Point mutations in a minibinder against the UPF0125 protein CRV09_01435

Target, UPF0125 protein CRV09_01435 from Erwiniaceae: MYDSNISVELVYAFPRKCYHFYIALNNNYTTVKQLIEKSGILQLHKEINLCSNKVGIHGKLVELETLVKEGDRIEIYRSLFLSPMELRRQRIKNFAKRK

Starting minibinder, 94 residues: SRAARLAVEQEMEDAMDSASREMTRLAKKIKKARRRAKKGGGAGRRLLRRLMRQLKRVNNRSFRRMIKLTKRLKRAEAEEAAEEAEGGDHHHHH

In silico complex, binder last:
Amino acid sequence: MYDSNISVELVYAFPRKCYHFYIALNNNYTTVKQLIEKSGILQLHKEINLCSNKVGIHGKLVELETLVKEGDRIEIYRSLFLSPMELRRQRIKNFAKRK
Amino acid sequence: SRAARLAVEQEMEDAMDSASREMTRLAKKIKKARRRAKKGGGAGRRLLRRLMRQLKRVNNRSFRRMIKLTKRLKRAEAEEAAEEAEGGDHHHHH
């Protein structure tokens, strides 16, 4: 009954390469953020920024504070929308949201 | 040097690829072991525990390796930057 050990899949897809990591966790209280930090992927790919990159579970966007569970596939999406041009579009969209 | 930095970057990618393949193999075995353990077999539960320990060891080894490679990358980047700052000094042709 103490089998709280879970495993989750972490995926980050580059244009030519996709990494599939399977991470063993000692409990079911690990957040998406903690999982990504534990994976080591942030050290390898400095362009990944959890403040700007969107993250999903099974194709649905989630908050970094979301708890992971056995068998989840956590997906880190590329941050192409945060280029200087994307930041400019974001400001324009915010003004239009006034209504 | 630039060559040294690129070599470390390639080694890091190779390490991630190797770790990903090993973790994928273990994940397939773990999935099967979970099904056996659900059927109530003690052998299935022991196998699952062993495989989860193996996955944890692979995870830990990969993280430690990434830390070491990141330190080497930072050193190579600093050396490359220093070489570029000095490379504007052209003494002689050989």

The site centres on a target strand running from Lys17 to Leu25, which presents aromatic side chains and free backbone groups. Target Asn5, Ser7 and Glu70 lie toward one end, and the largely helical stretch from Glu37 to Lys46 borders the strand. The binder covers this surface with two helices. Nothing here is measured in an assay: the structures and all effects on binding are model predictions. Each step mutates the current lead, initially the starting binder, and is compared with it.

Step 1. With F63Y and T70S, both in helix 2, the modelled interaction gets stronger. Tyr63 keeps the phenylalanine's contact with target Gly40 and also reaches Lys38. Where Thr70 only grazes target Gln43, the smaller serine sits against it and hydrogen bonds to its backbone. Either change could account for the gain, and both are carried forward.

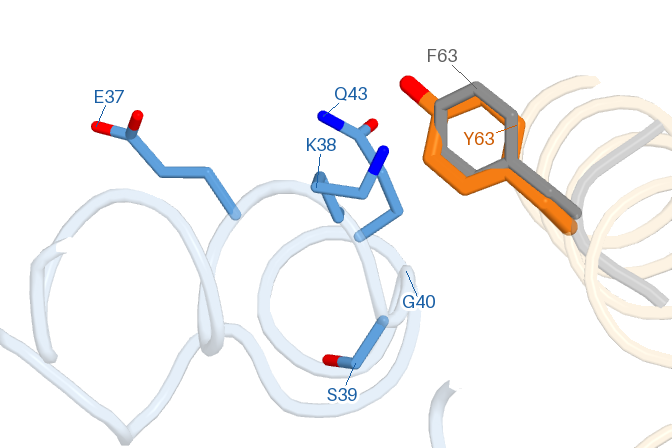
F63Y beside target Glu37, Lys38, Ser39, Gly40 and Gln43, with the old side chain gray, the new one orange and target residues blue. Only one of the repeated predictions is pictured each time, with dashes for its possible hydrogen bonds; a bond that most other predictions lack is treated as absent in the text.

Step 2. I67K, in helix 2, leaves computed binding about the same. Isoleucine rests against target Gln43, which the lysine hardly reaches. Binder Tyr63 also loses target Lys38, and binder Lys74 comes near the like charge of target Lys46. These changes look unfavorable, so the contacts do not explain the even result. Ile67 stays.

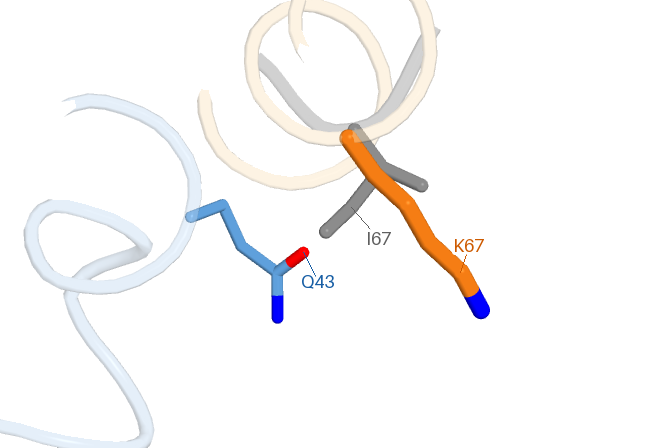
I67K beside target Gln43.

Step 3. S20M, in helix 1, is predicted to improve binding. Serine hydrogen bonds to the backbone of target His20 and touches Phe21, whereas methionine lies across Tyr19, His20 and Phe21. Covering this aromatic patch with a flexible, nonpolar chain probably outweighs the lost bond. Elsewhere, binder Glu13 gains a hydrogen bond to target Tyr19 and binder Met16 reaches Gly40, while binder Tyr63 and Arg34 lose packing with Gly40 and Glu70, respectively. This variant becomes the current lead.

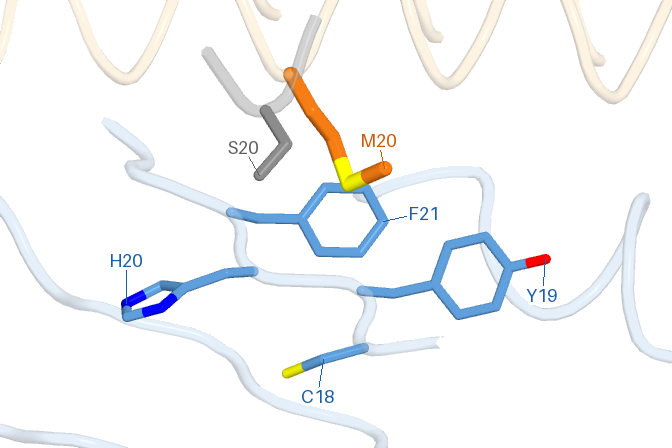
S20M beside target Cys18, Tyr19, His20 and Phe21.

Step 4. H90D makes little difference to predicted binding. Neither histidine nor aspartate keeps contact with the target from this position in the binder's C-terminal loop, which likely explains the tolerance. The mutation is not kept.

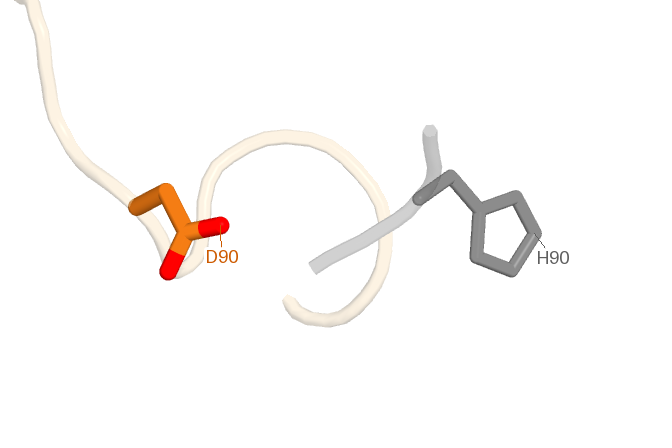
H90D, with the old binder overlaid on the new pose and no target residue near enough to draw.

Step 5. With M66Q, in helix 2, computed binding goes down sharply. Met66 lies against target Gly40, where the absence of a side chain lets a nonpolar group approach the backbone. Glutamine is similar in length, but its amide may be costly to bury there. The variant cannot be placed reliably on the target, so its contacts are unknown. Met66 stays.

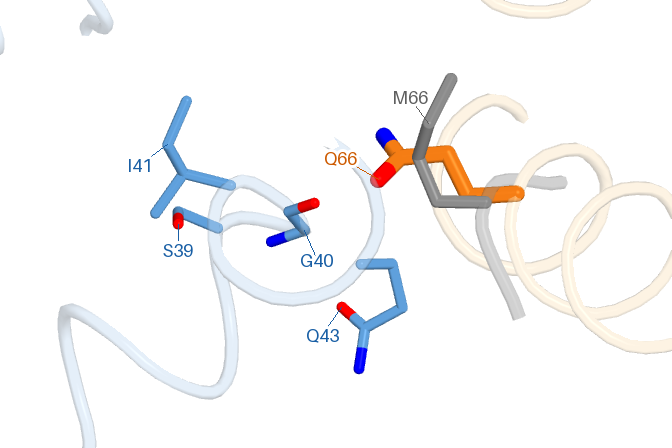
M66Q overlaid on the earlier design's pose, beside target Ser39, Gly40, Ile41 and Gln43.

Step 6. K74D, in helix 2, leaves the modelled interaction essentially unchanged. Lys74 has no lasting target contact, while aspartate forms a salt bridge with target Lys46. An ion pair at the edge of a site may only just repay the cost of displacing water. The current lead stands.

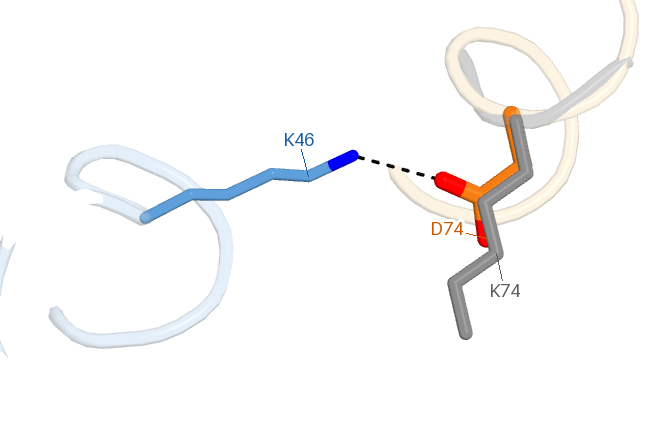
K74D beside target Lys46, with the old binder overlaid on the new pose.

Step 7. After S62L, in helix 2, computed binding holds level. Leucine meets target Phe21, where serine makes no regular contact. Binder Met16 shifts from target Gly40 to Ile41, and binder Met66 adds Gln43. The extra nonpolar contact brings no clear benefit, and Ser62 is retained.

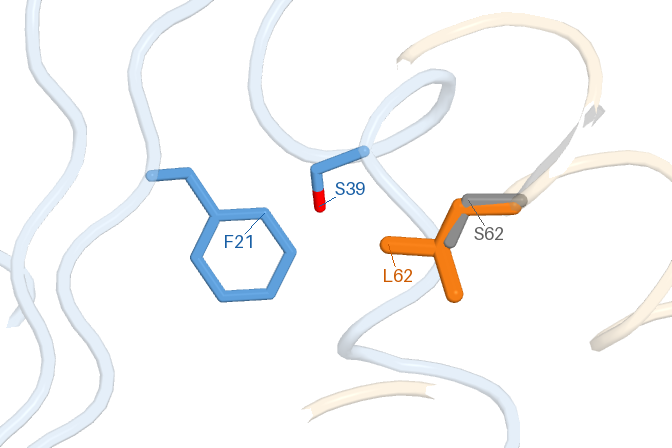
S62L beside target Phe21 and Ser39.

Step 8. K56E, in helix 2, is predicted neither to improve nor to impair binding appreciably. Lysine hydrogen bonds to target Asn5 and Asn26 and leans on Ala24, while glutamate only brushes Ala24 and Asn26. Those bonds seem to contribute little, perhaps because water can replace them. The mutation is dropped.

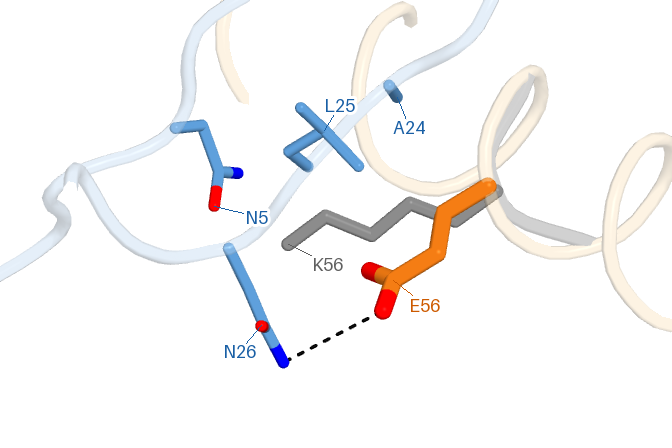
K56E beside target Asn5, Ala24, Leu25 and Asn26.

Step 9. Combining S62L and K74D gives about the same computed binding as the current lead. Neither original residue steadily engages the target. Asp74 again pairs with target Lys46, but Leu62 only skims Phe21 and Ser39. The shifts at binder Met16 and Met66 from step 7 recur, and binder Lys56 adds packing with target Asn26. The mutations are as neutral together as apart, and neither is kept.

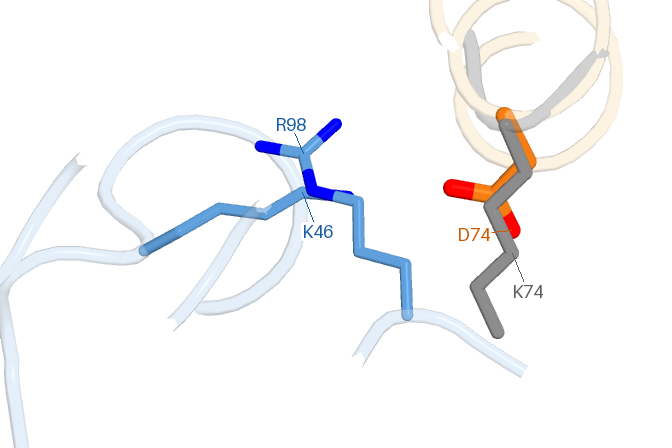
K74D beside target Lys46 and Arg98, with the old binder overlaid on the new pose.

Step 10. With T24R in helix 1 and I67K in helix 2, the modelled interaction hardly changes. Arg24, like threonine, makes only glancing contact with target Tyr22. This time Lys67 rests against target Gln43 as isoleucine does, possibly through the nonpolar part of its side chain. Both mutations are set aside.

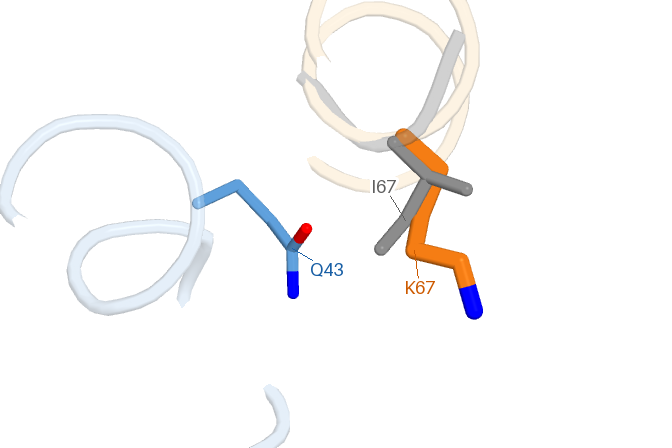
I67K beside target Gln43, with the old binder overlaid on the new pose.

Step 11. R34K, in helix 1, together with K74D leaves predicted binding about where it was. Lys34 preserves the arginine's hydrogen bond to target Ser7 and salt bridge with Glu70, suggesting that either long, positive side chain serves. Asp74 pairs with target Lys46, and binder Lys56 gains packing with Asn26. The current lead is unchanged.

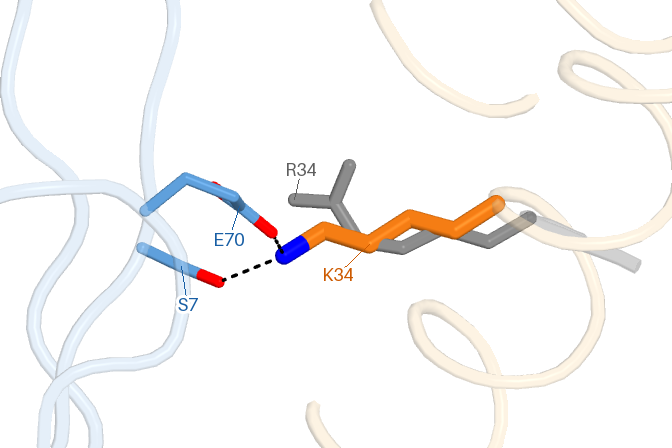
R34K beside target Ser7 and Glu70.

Step 12. Computed binding stays much the same with K56M. Methionine gives up the hydrogen bonds to target Asn5 and Asn26 and lies against Ala24 and Asn26. With step 8, this suggests that the position accepts positive, negative and nonpolar side chains alike. Lys56 remains.

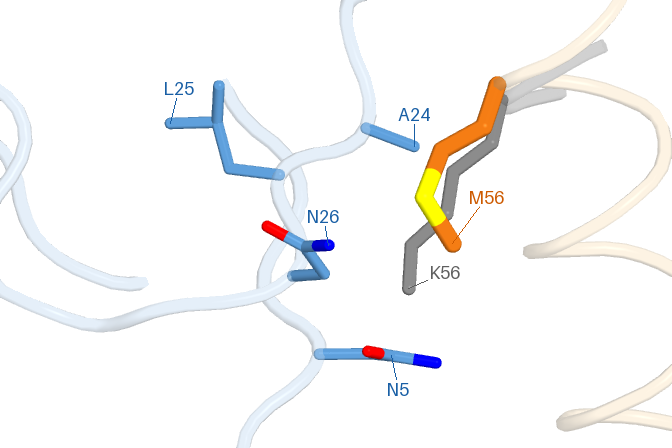
K56M beside target Asn5, Ala24, Leu25 and Asn26.

Step 13. With R34V, the modelled interaction gets much weaker. The short, uncharged valine loses both the hydrogen bond to target Ser7 and the salt bridge with Glu70, and makes no lasting contact in return. Since the lysine variant keeps both and is tolerated, reach and positive charge appear to matter here. Arg34 stays.

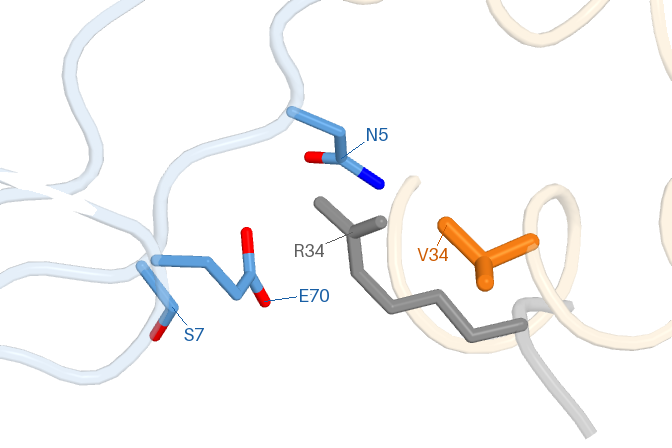
R34V beside target Asn5, Ser7 and Glu70.

Step 14. E13L and M20Y, both in helix 1, are predicted to impair binding severely. Glu13 forms a salt bridge with target Lys17 and both touches and hydrogen bonds to Tyr19; leucine does none of this. Tyr20 keeps target Tyr19 and His20 but loses Phe21, perhaps because a rigid ring adapts less well than methionine. Binder Met12 and Ser70 also lose target Leu44 and Gln43, respectively. The drop cannot be assigned to either mutation alone, and both are discarded.

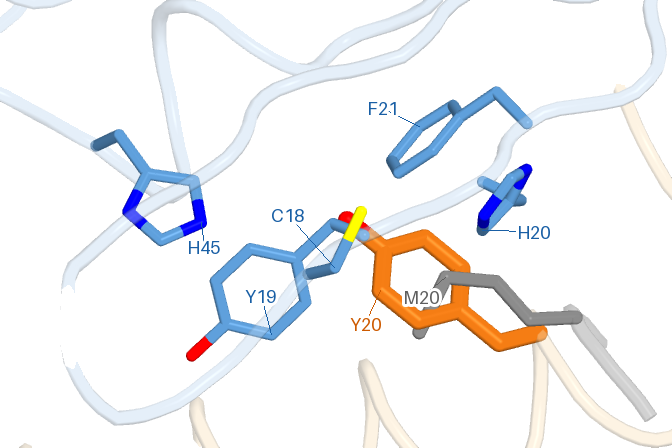
M20Y beside target Cys18, Tyr19, His20, Phe21 and His45.

Step 15. With L55E and S70N, both in helix 2, computed binding goes down steeply. In the current lead, Leu55 nestles against target Tyr22 and Ala24, and Ser70 touches Gln43. The variant's placement is too uncertain to define new contacts. Burying a charge on the nonpolar patch is a plausible cause, although Asn70 may contribute. Neither is carried forward.

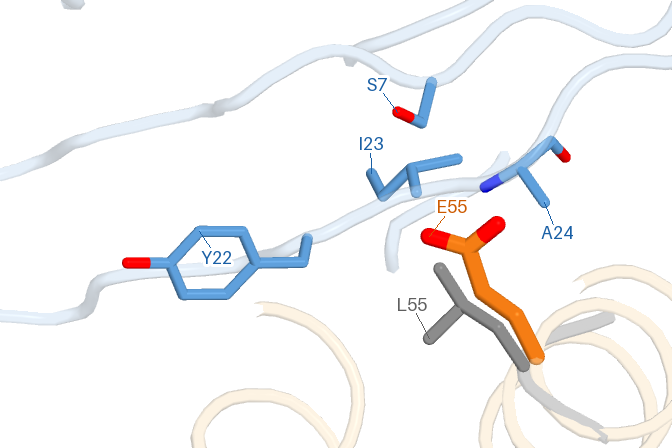
L55E overlaid on the earlier design's pose, beside target Ser7, Tyr22, Ile23 and Ala24.

Step 16. T24M and S70D produce no clear change in predicted binding. Met24 settles against target Tyr22, which threonine only grazes. Asp70 keeps the serine's contact with target Gln43 and adds a salt bridge with Lys46. As at position 74, pairing with this lysine comes with no overall gain, and the current lead stands.

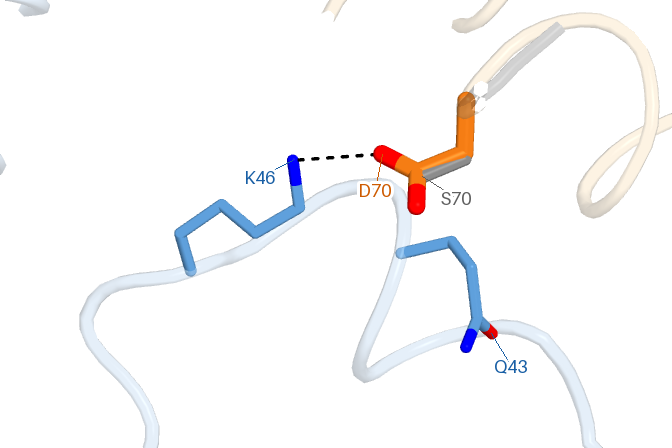
S70D beside target Gln43 and Lys46, with the old binder overlaid on the new pose.

The best design is the lead from step 3, carrying S20M, F63Y and T70S. Its modelled interaction is far stronger than that of the starting binder, and its interface is predicted with confidence.

Final sequence: SRAARLAVEQEMEDAMDSAMREMTRLAKKIKKARRRAKKGGGAGRRLLRRLMRQLKRVNNRSYRRMIKLSKRLKRAEAEEAAEEAEGGDHHHHH

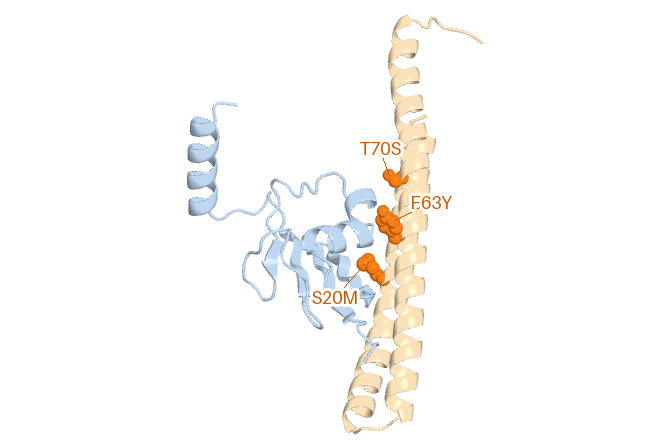
The final complex, with the target pale blue, the binder pale orange and the side chains changed by S20M, F63Y and T70S as orange spheres.

The predictions favor nonpolar cover for the target's central strand and nearby Gly40. The clearest evidence is for methionine at binder position 20, over target Tyr19 to Phe21, and at position 66, over Gly40. Binder Met12, Met16, Met23, Ala27, Met52 and Leu55 extend the nonpolar face, and Asn59 hydrogen bonds to the strand's backbone, though none of these is tested alone. Near the target's helical stretch, binder Tyr63 and Ser70 are favored as a pair.

Among the charges, the predictions favor arginine or lysine at binder position 34, facing target Ser7 and Glu70. Acidic residues at 13 and 17 complement target Lys17, although their separate contributions are unresolved. The substitutions tried at binder positions 24, 56, 62, 67, 74 and 90 have little computed effect, and salt bridges to target Lys46 add no clear benefit. The changes to avoid are glutamine at 66, valine at 34, and the combinations E13L with M20Y and L55E with S70N.